Mutating a minibinder against a bacterial cyclic nucleotide-binding protein

The target is a cyclic nucleotide-binding domain-containing protein from bacteria.

Target sequence: MIDKNILKDLAYFKDLTDEQIGKIAEIANERSVSKGEYITKQGETATALYIVISGRVAVEIDLPRGRKIAIDFVEKGGFFGWSALVSPHVLTASCLSPDNTDLAELPQGPLRALLAADDTLRAAIMEMLAHLIANRLSDTRLQLSYLLGWD

Starting minibinder sequence: EEEEEEEEESEEEEEKKEIKREIKEILKIGGPIFKEYEEVYGPDAYTKLSDEFIEEYLEAKEFLKQL

Predicted structure:
């Protein structure tokens, strides 16, 4: 459980009721991550959806021989770890904290139960997820276009 | 110098390959999202999705066909 006032100013939550924000706050955990630590790792089971409360997160994919590239950054108010809501619940990228970062952690089980019980909240979270995915596709496609020399 | 140039090209090809893989993985999420929208909105689900999401999803699919 976290203070719902931390959540109420998030852009993706602007259309939620105080009651709905309170329900999310009830299942959420605070998580602080030090500079250089990974929150999630590619290939692992997704166990939670995360919200950046302060700081930022780099989304990385693995390359051969231990190299990695950042394909996105998640800023304050942004979400990551959406594989927790989508089968097969396997992370396709890693998330690194390049600076000290505070997160809200929404565990998969409680989160899915909450969404199953509230269709309006489920629709809002799915709309948020759709925007997150659209932004990720746009940024990732642009990176590949750059590498291919396409304009 | 020639060896350094060949290594750089190999690393760039590795990047292209893995980024392409990530785009494909992200696109696989579309089915589950549409299914959730249908559960909430019923037969009119597609009218509730933002035009931005639909456009970006379709552009990414077309983009992959060109590779």
């Amino acid at each position: 459980m976290i203070d719902k006032n931390i959540l109420k100013d998030l852009a993706y939550f602007k259309d939620l009721t105080d009651e709905q924000i309170g329900k999310i706050a009830e299942i959420a955990n605070e998580r602080s991550v030090s500079k250089g630590e990974y929150i999630t790792k590619q290939g692992e089971t997704a166990t939670a959806l995360y919200i950046v409360i302060s700081g930022r997160v780099a989304v990385e994919i693995d390359l051969p021989r231990g190299r990695k590239i950042a394909i996105d950054f998640v800023e304050k108010g942004g979400f990551f770890g959406w594989s927790a809501l989508v089968s097969p619940h396997v992370l396709t990228a890693s998330c690194l904290s390049p600076d000290n970062t505070d997160l809200a952690e929404l565990p998969q089980g409680p989160l899915r139960a909450l969404l199953a019980a509230d269709d309006t909240l489920r629709a809002a979270i799915m709309e948020m997820l759709a925007h997150l995915i659209a932004n990720r596709l746009s940024d990732t496609r642009l990176q590949l276009s750059y590498l291919l020399g396409w304009d | 110098e020639e060896e350094e140039e060949e290594e750089e090209e190999s690393e760039e090809e590795e990047e292209k390959k893995e980024i392409k893989r990530e785009i494909k993985e992200i696109l696989k999420i579309g089915g589950p999202i549409f299914k959730e929208y249908e559960e909430v909105y019923g037969p009119d689900a597609y009218t509730k999705l933002s035009d931005e999401f639909i456009e970006e999803y379709l552009e990414a699919k077309e983009f992959l066909k060109q590779l």

All structures and binding changes here come from a computer model assessing predicted interfaces, not from measurement.

Q: How do E15→F and F63→W alter the way the binder recognises the target?

A: Predicted recognition worsens sharply, so the starting design remains the parent, the best so far. Binder E15 lies against target L63 and I69 and forms a salt bridge with R67, while binder F63 meets target R141, L144, S145 and W150. The variant cannot be placed reliably. Lost charge or added bulk could be responsible, but neither mutation can be singled out.

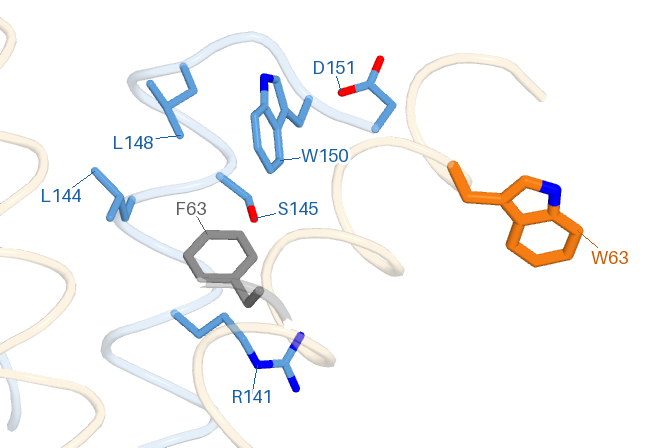
F63→W overlaid on the parent's pose near target R141, L144 and W150, with the old side chain gray, the new one orange and target residues blue. These views use one predicted model apiece and draw its polar contacts as dashes; the text counts only contacts that most of the models share.

Q: Would an E18→A variant bind better or worse than the parent?

A: Much worse; predicted binding drops. E18, in the binder's first helix, touches target L63, and with alanine no dependable binding arrangement emerges. That modest contact hardly explains so large a loss.

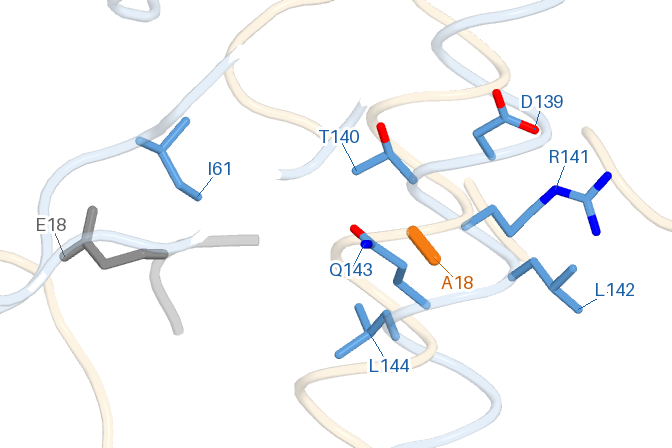
E18→A overlaid on the parent's pose, with target I61, T140 and L144.

Q: Does binding get worse or better with I19→L?

A: Better, the model predicts, and this becomes the parent. In the first helix, isoleucine touches target L144, whereas leucine also reaches I61, T140 and Q143. Binder E22 gains contact with target T140 too. Leucine's shape seems to fit better in this setting.

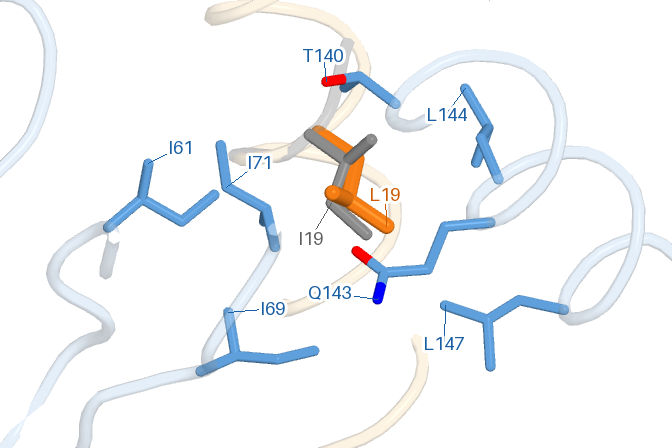
I19→L among target I61, T140, Q143 and L144.

Q: What does Y37→F do to recognition?

A: Modelled recognition is far worse. Binder Y37 rests against target M126 and E127 and hydrogen-bonds to the E127 backbone. Phenylalanine keeps the ring without the hydroxyl, and the variant's placement becomes uncertain, suggesting that this bond is an anchor.

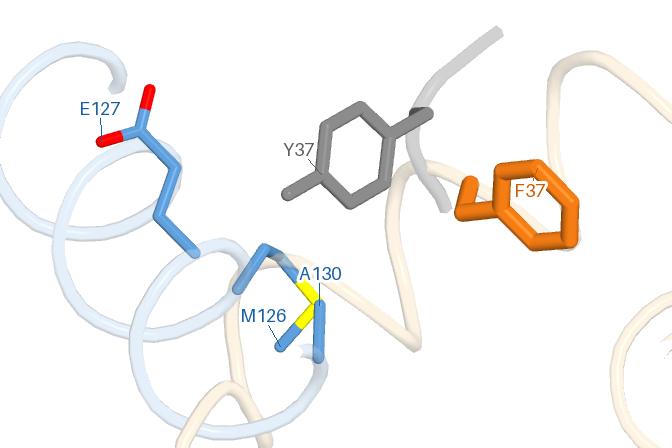
Y37→F overlaid on the parent's pose beside target M126, E127 and A130.

Q: If I ordered L19→M with R21→K, would it bind better or worse?

A: Neither; predicted binding is about the same, and the parent stays. Methionine keeps target T140, Q143 and L144 while trading I61 for I69 and L147, so this patch appears to accept several hydrophobic shapes. Binder R21 only grazes target Q42, and lysine finds no lasting partner.

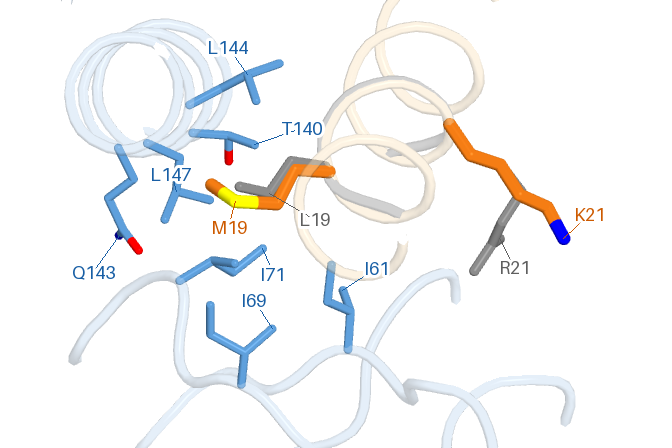
L19→M and R21→K, with target I61, I69, L144 and L147.

Q: Is binding worse or better with L27→R?

A: Far worse, by prediction. L27 in the binder's first helix sits against target L137, and the arginine variant has no convincing placement. A long, charged side chain probably suits this nonpolar spot poorly.

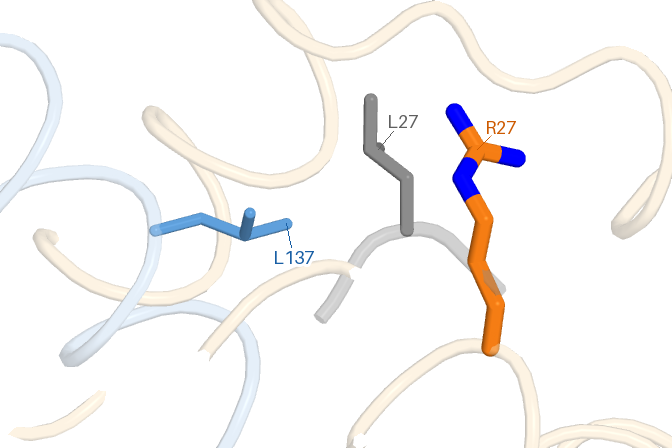
L27→R overlaid on the parent's pose beside target L137.

Q: How do E22→H and E59→L change recognition?

A: Predicted recognition improves, and both are carried forward. Binder E22 touches target I71 and T140 and hydrogen-bonds to T92. Histidine still touches these, adds I61 and R136, and hydrogen-bonds to R136 instead. Binder I26 also gains target W82 and T92. In the second helix, L59 meets target R141 as glutamate did. The histidine ring is a plausible cause, but this round cannot separate the mutations.

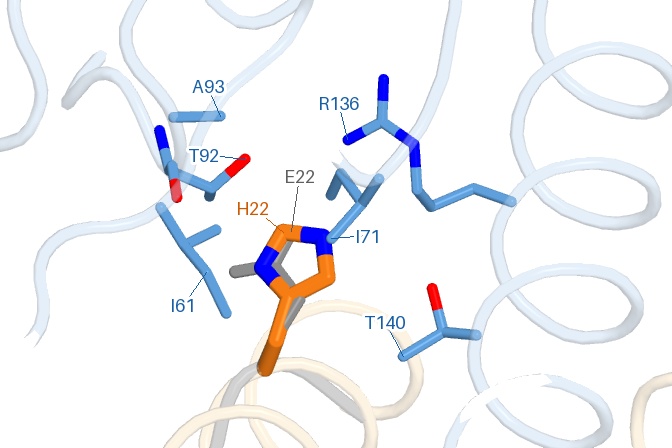
E22→H among target I61, I71, T92, R136 and T140.

Q: Would E14→Q with K16→I bind better or worse than the parent?

A: Neither, in the model, so the parent stays. Binder position 14 keeps target P64 but exchanges salt bridges with R65 and R67 for a hydrogen bond to R67. Isoleucine, like lysine, lies against target L144, L147 and L148. Those salt bridges look dispensable, at least in this pairing.

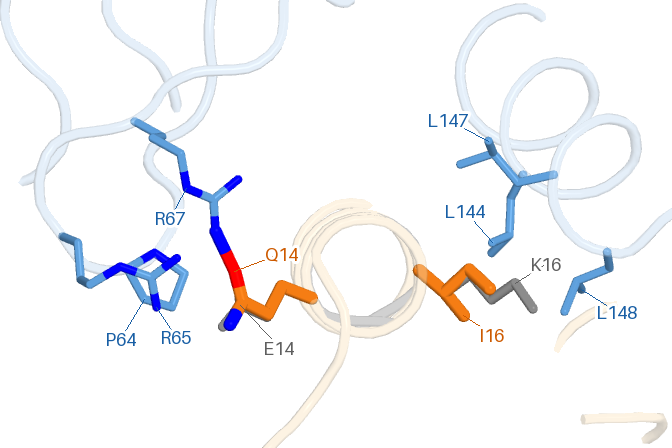
E14→Q and K16→I near target R65, R67, L144 and L148.

Q: Can you tell me whether I29→V makes binding worse or better?

A: Much worse, the model says. Binder I29 nestles against target W82 and V86, and with valine the complex is no longer well defined. Valine is just one carbon smaller, so reach may matter here.

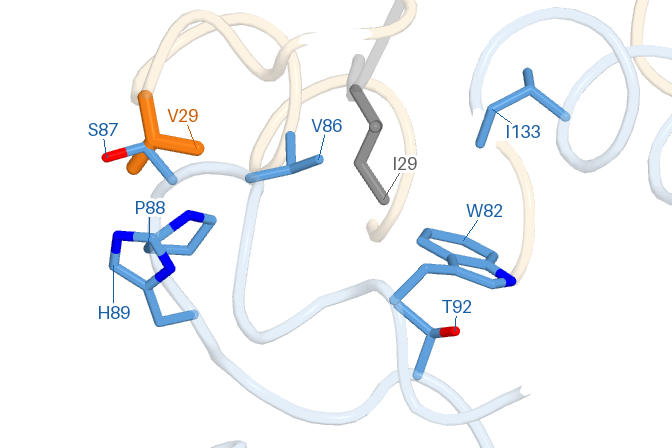
I29→V overlaid on the parent's pose near target W82 and V86.

Q: How does L59→Y affect recognition?

A: Computed recognition is essentially unchanged, and leucine stays. Both side chains lean on target R141, so the ring finds no new partner. Elsewhere, binder I26 loses target I133.

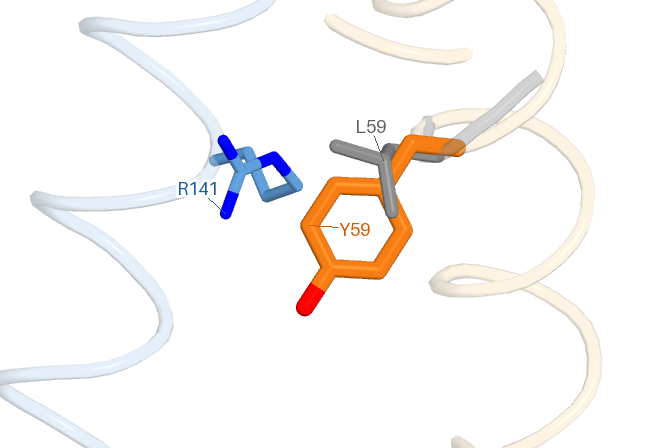
L59→Y beside target R141.

Q: Is L19→I a better or worse binder than the parent?

A: Neither; it is predicted to be similar, and leucine stays. Isoleucine loses target I61 but holds T140, Q143 and L144, a broader fit than it had at the start. Leucine's earlier advantage may depend on its surroundings, which now include binder H22 touching target I61.

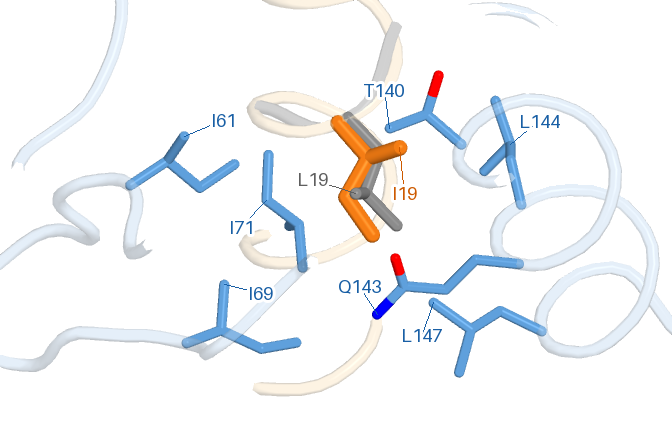
L19→I among target I61, T140, Q143 and L144.

Q: Does E39→N weaken or strengthen binding?

A: Most likely neither, by prediction, and the parent stays. Binder E39 forms a salt bridge with target R122, while asparagine makes no persistent contact. Binder E36 also pairs with that arginine, which may cushion the loss.

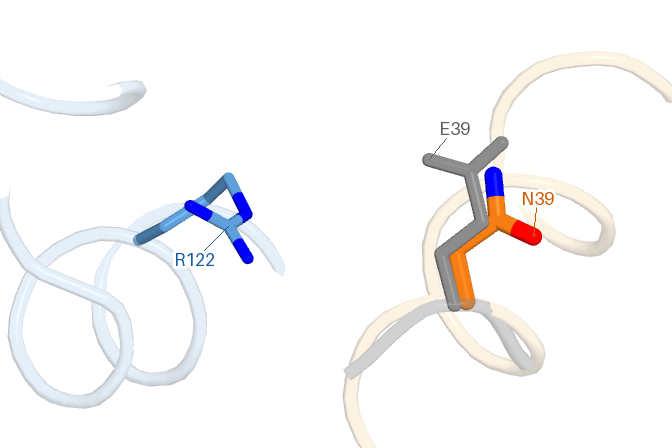
E39→N near target R122.

Q: How does K16→I alone alter recognition?

A: Predicted recognition hardly moves, and lysine stays. Either residue touches target L144, L147 and L148. Lysine's hydrocarbon stem probably already supplies what these leucines need.

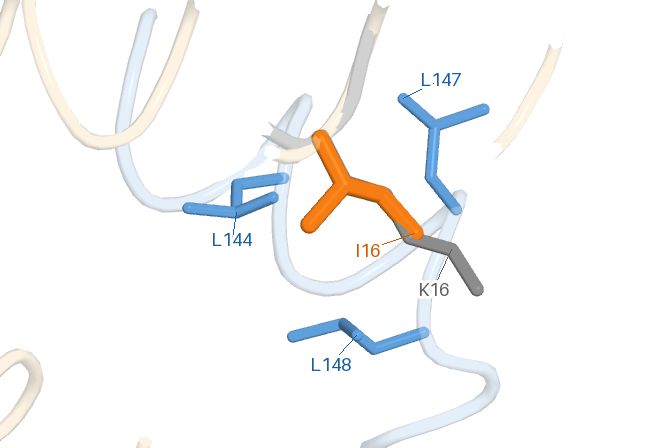
K16→I beside target L144, L147 and L148.

Q: Would ordering L67→F get me a better or worse binder?

A: Neither; expected binding is about the same, and the parent stays. At the binder's tail, leucine touches target W150, and phenylalanine adds L144 and L148. Meanwhile binder V40 loses target A123. Wider contact at a chain end need not bring a gain.

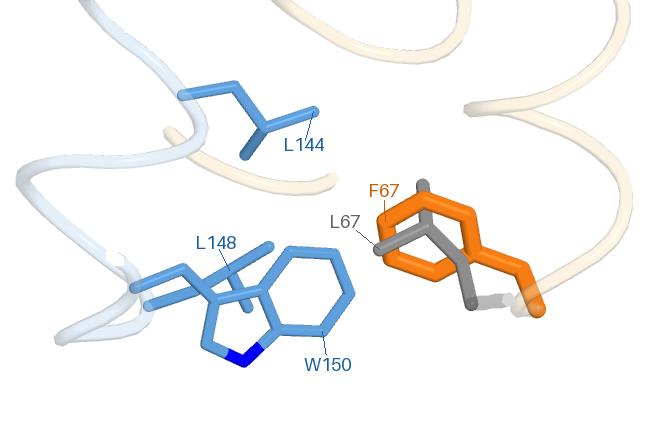
L67→F near target L144, L148 and W150.

Q: Does binding get worse or better with E18→K and I23→N?

A: Far worse, the model predicts. Binder E18 touches target L63, and binder I23 lies against target T140 and R141. With one charge reversed and a hydrophobic side chain made polar, no trustworthy complex emerges. Either could hurt, and E18 has already proved sensitive to alanine.

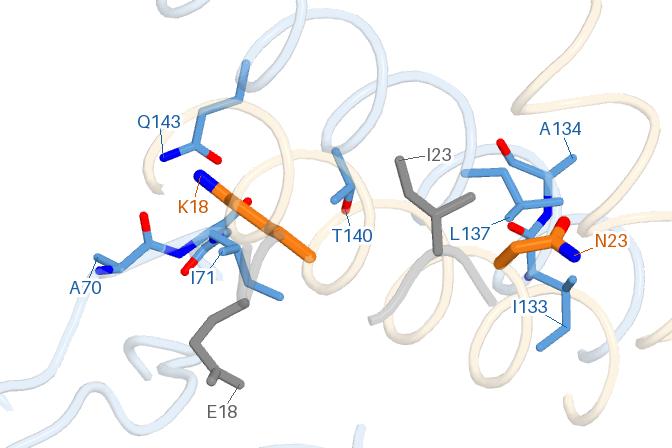
E18→K and I23→N overlaid on the parent's pose, with target I71, L137 and T140.

Q: What happens to recognition with E36→P?

A: Modelled recognition worsens. Binder E36 has a salt bridge to target R122 and touches M126, and proline keeps neither. Binder Y37 and V40 also lose their packing against target M126 and R122, respectively. Proline lacks the backbone hydrogen that helices rely on, so it may distort this stretch of the first helix.

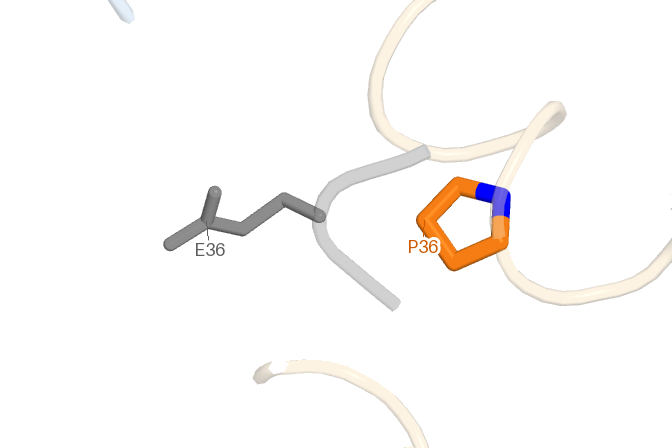
E36→P, with the parent overlaid on the variant's pose.

Q: Would an S50→P variant bind better or worse than the parent?

A: Much better; predicted binding improves, making this the new parent. In the loop between the binder's helices, serine only brushes target H131, whereas proline settles against A130 and H131. Binder E52 gains target H131 too, although binder Y37, Y41 and F53 give up some packing. In a loop, proline's ring may offer both nonpolar surface and useful stiffness.

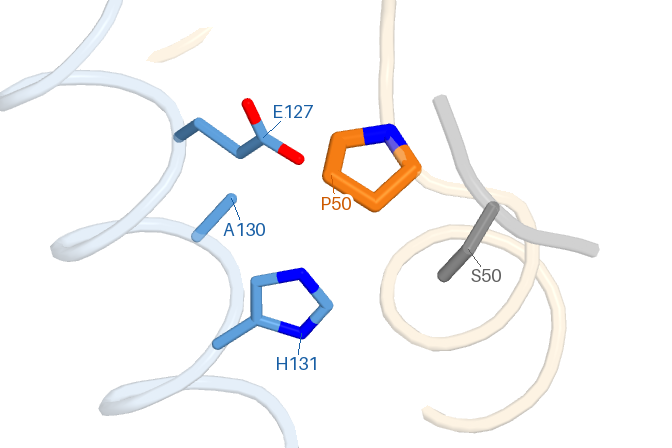
S50→P beside target E127, A130 and H131.

Q: Is binding worse or better with I29→N and E56→M?

A: Far worse, by prediction. Asparagine still touches target V86 but replaces isoleucine's nonpolar contact with W82 by a hydrogen bond. Methionine, in the second helix, keeps target A134 and S138 but loses the salt bridge to R141. Binder Y37 also loses a hydrogen bond to the target M126 backbone. The valine result makes position 29 a suspect, though either mutation could contribute.

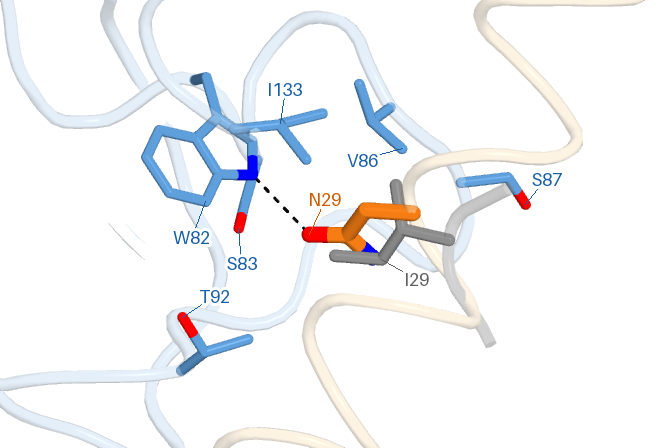
I29→N near target W82, V86 and I133.

Q: How does A60→S alter recognition?

A: Predicted recognition falls steeply, and the parent stays. A60 in the binder's second helix touches target L137, and the serine variant cannot be positioned with confidence. As with binder L27, polarity beside that leucine seems unwelcome.

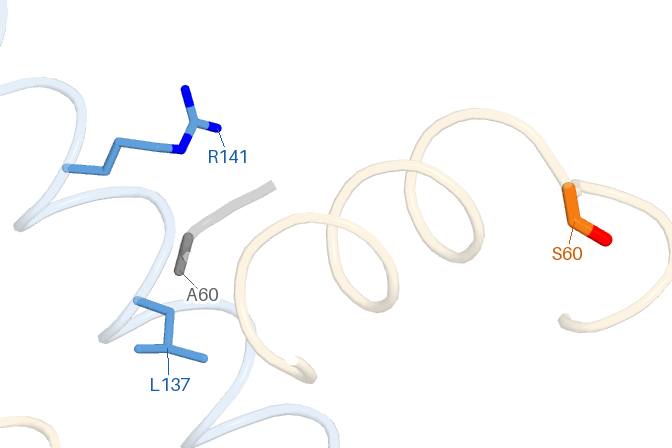
A60→S overlaid on the parent's pose near target L137 and R141.

The best design carries I19→L, E22→H, S50→P and E59→L. Its interface is modelled with confidence, and it is predicted to bind far better than the start.

Final sequence: EEEEEEEEESEEEEEKKELKRHIKEILKIGGPIFKEYEEVYGPDAYTKLPDEFIEEYLLAKEFLKQL

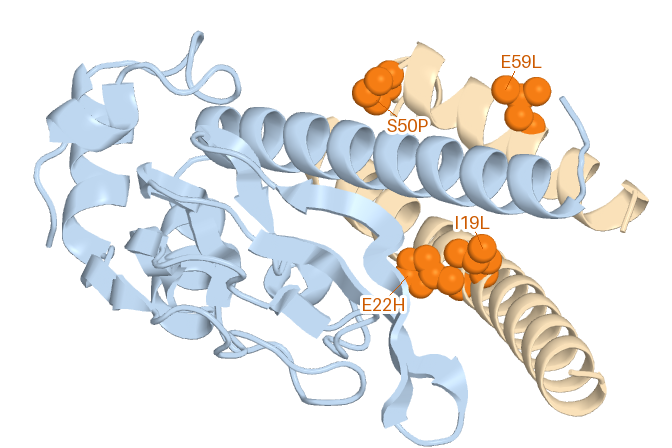
The final complex, with the target pale blue, the binder pale orange and side chains that differ from the start as orange spheres.

For this target, the predictions favor a nonpolar core: binder L27 and A60 against target L137, and isoleucine at binder position 29 against target W82 and V86. Binder position 19 accepts leucine, methionine or, in the later setting, isoleucine near target L144. Proline at binder position 50, beside target A130 and H131, gives the largest predicted gain.

Around that core, they favor binder Y37 with its hydroxyl bonded to the target backbone, and keeping binder E18, for reasons that remain unclear. Binder H22 near target R136 is favored too, though it arrived together with L59. Binder positions 14, 16, 21, 39, 59 and 67 show some room for change.

The predictions argue against polar or charged groups beside target L137, a shorter side chain at binder position 29, and proline within the binder's helix at position 36. Binder E15, I23, E56 and F63 were changed only in pairs that fared badly, so keeping them is prudent, although their individual importance is unresolved.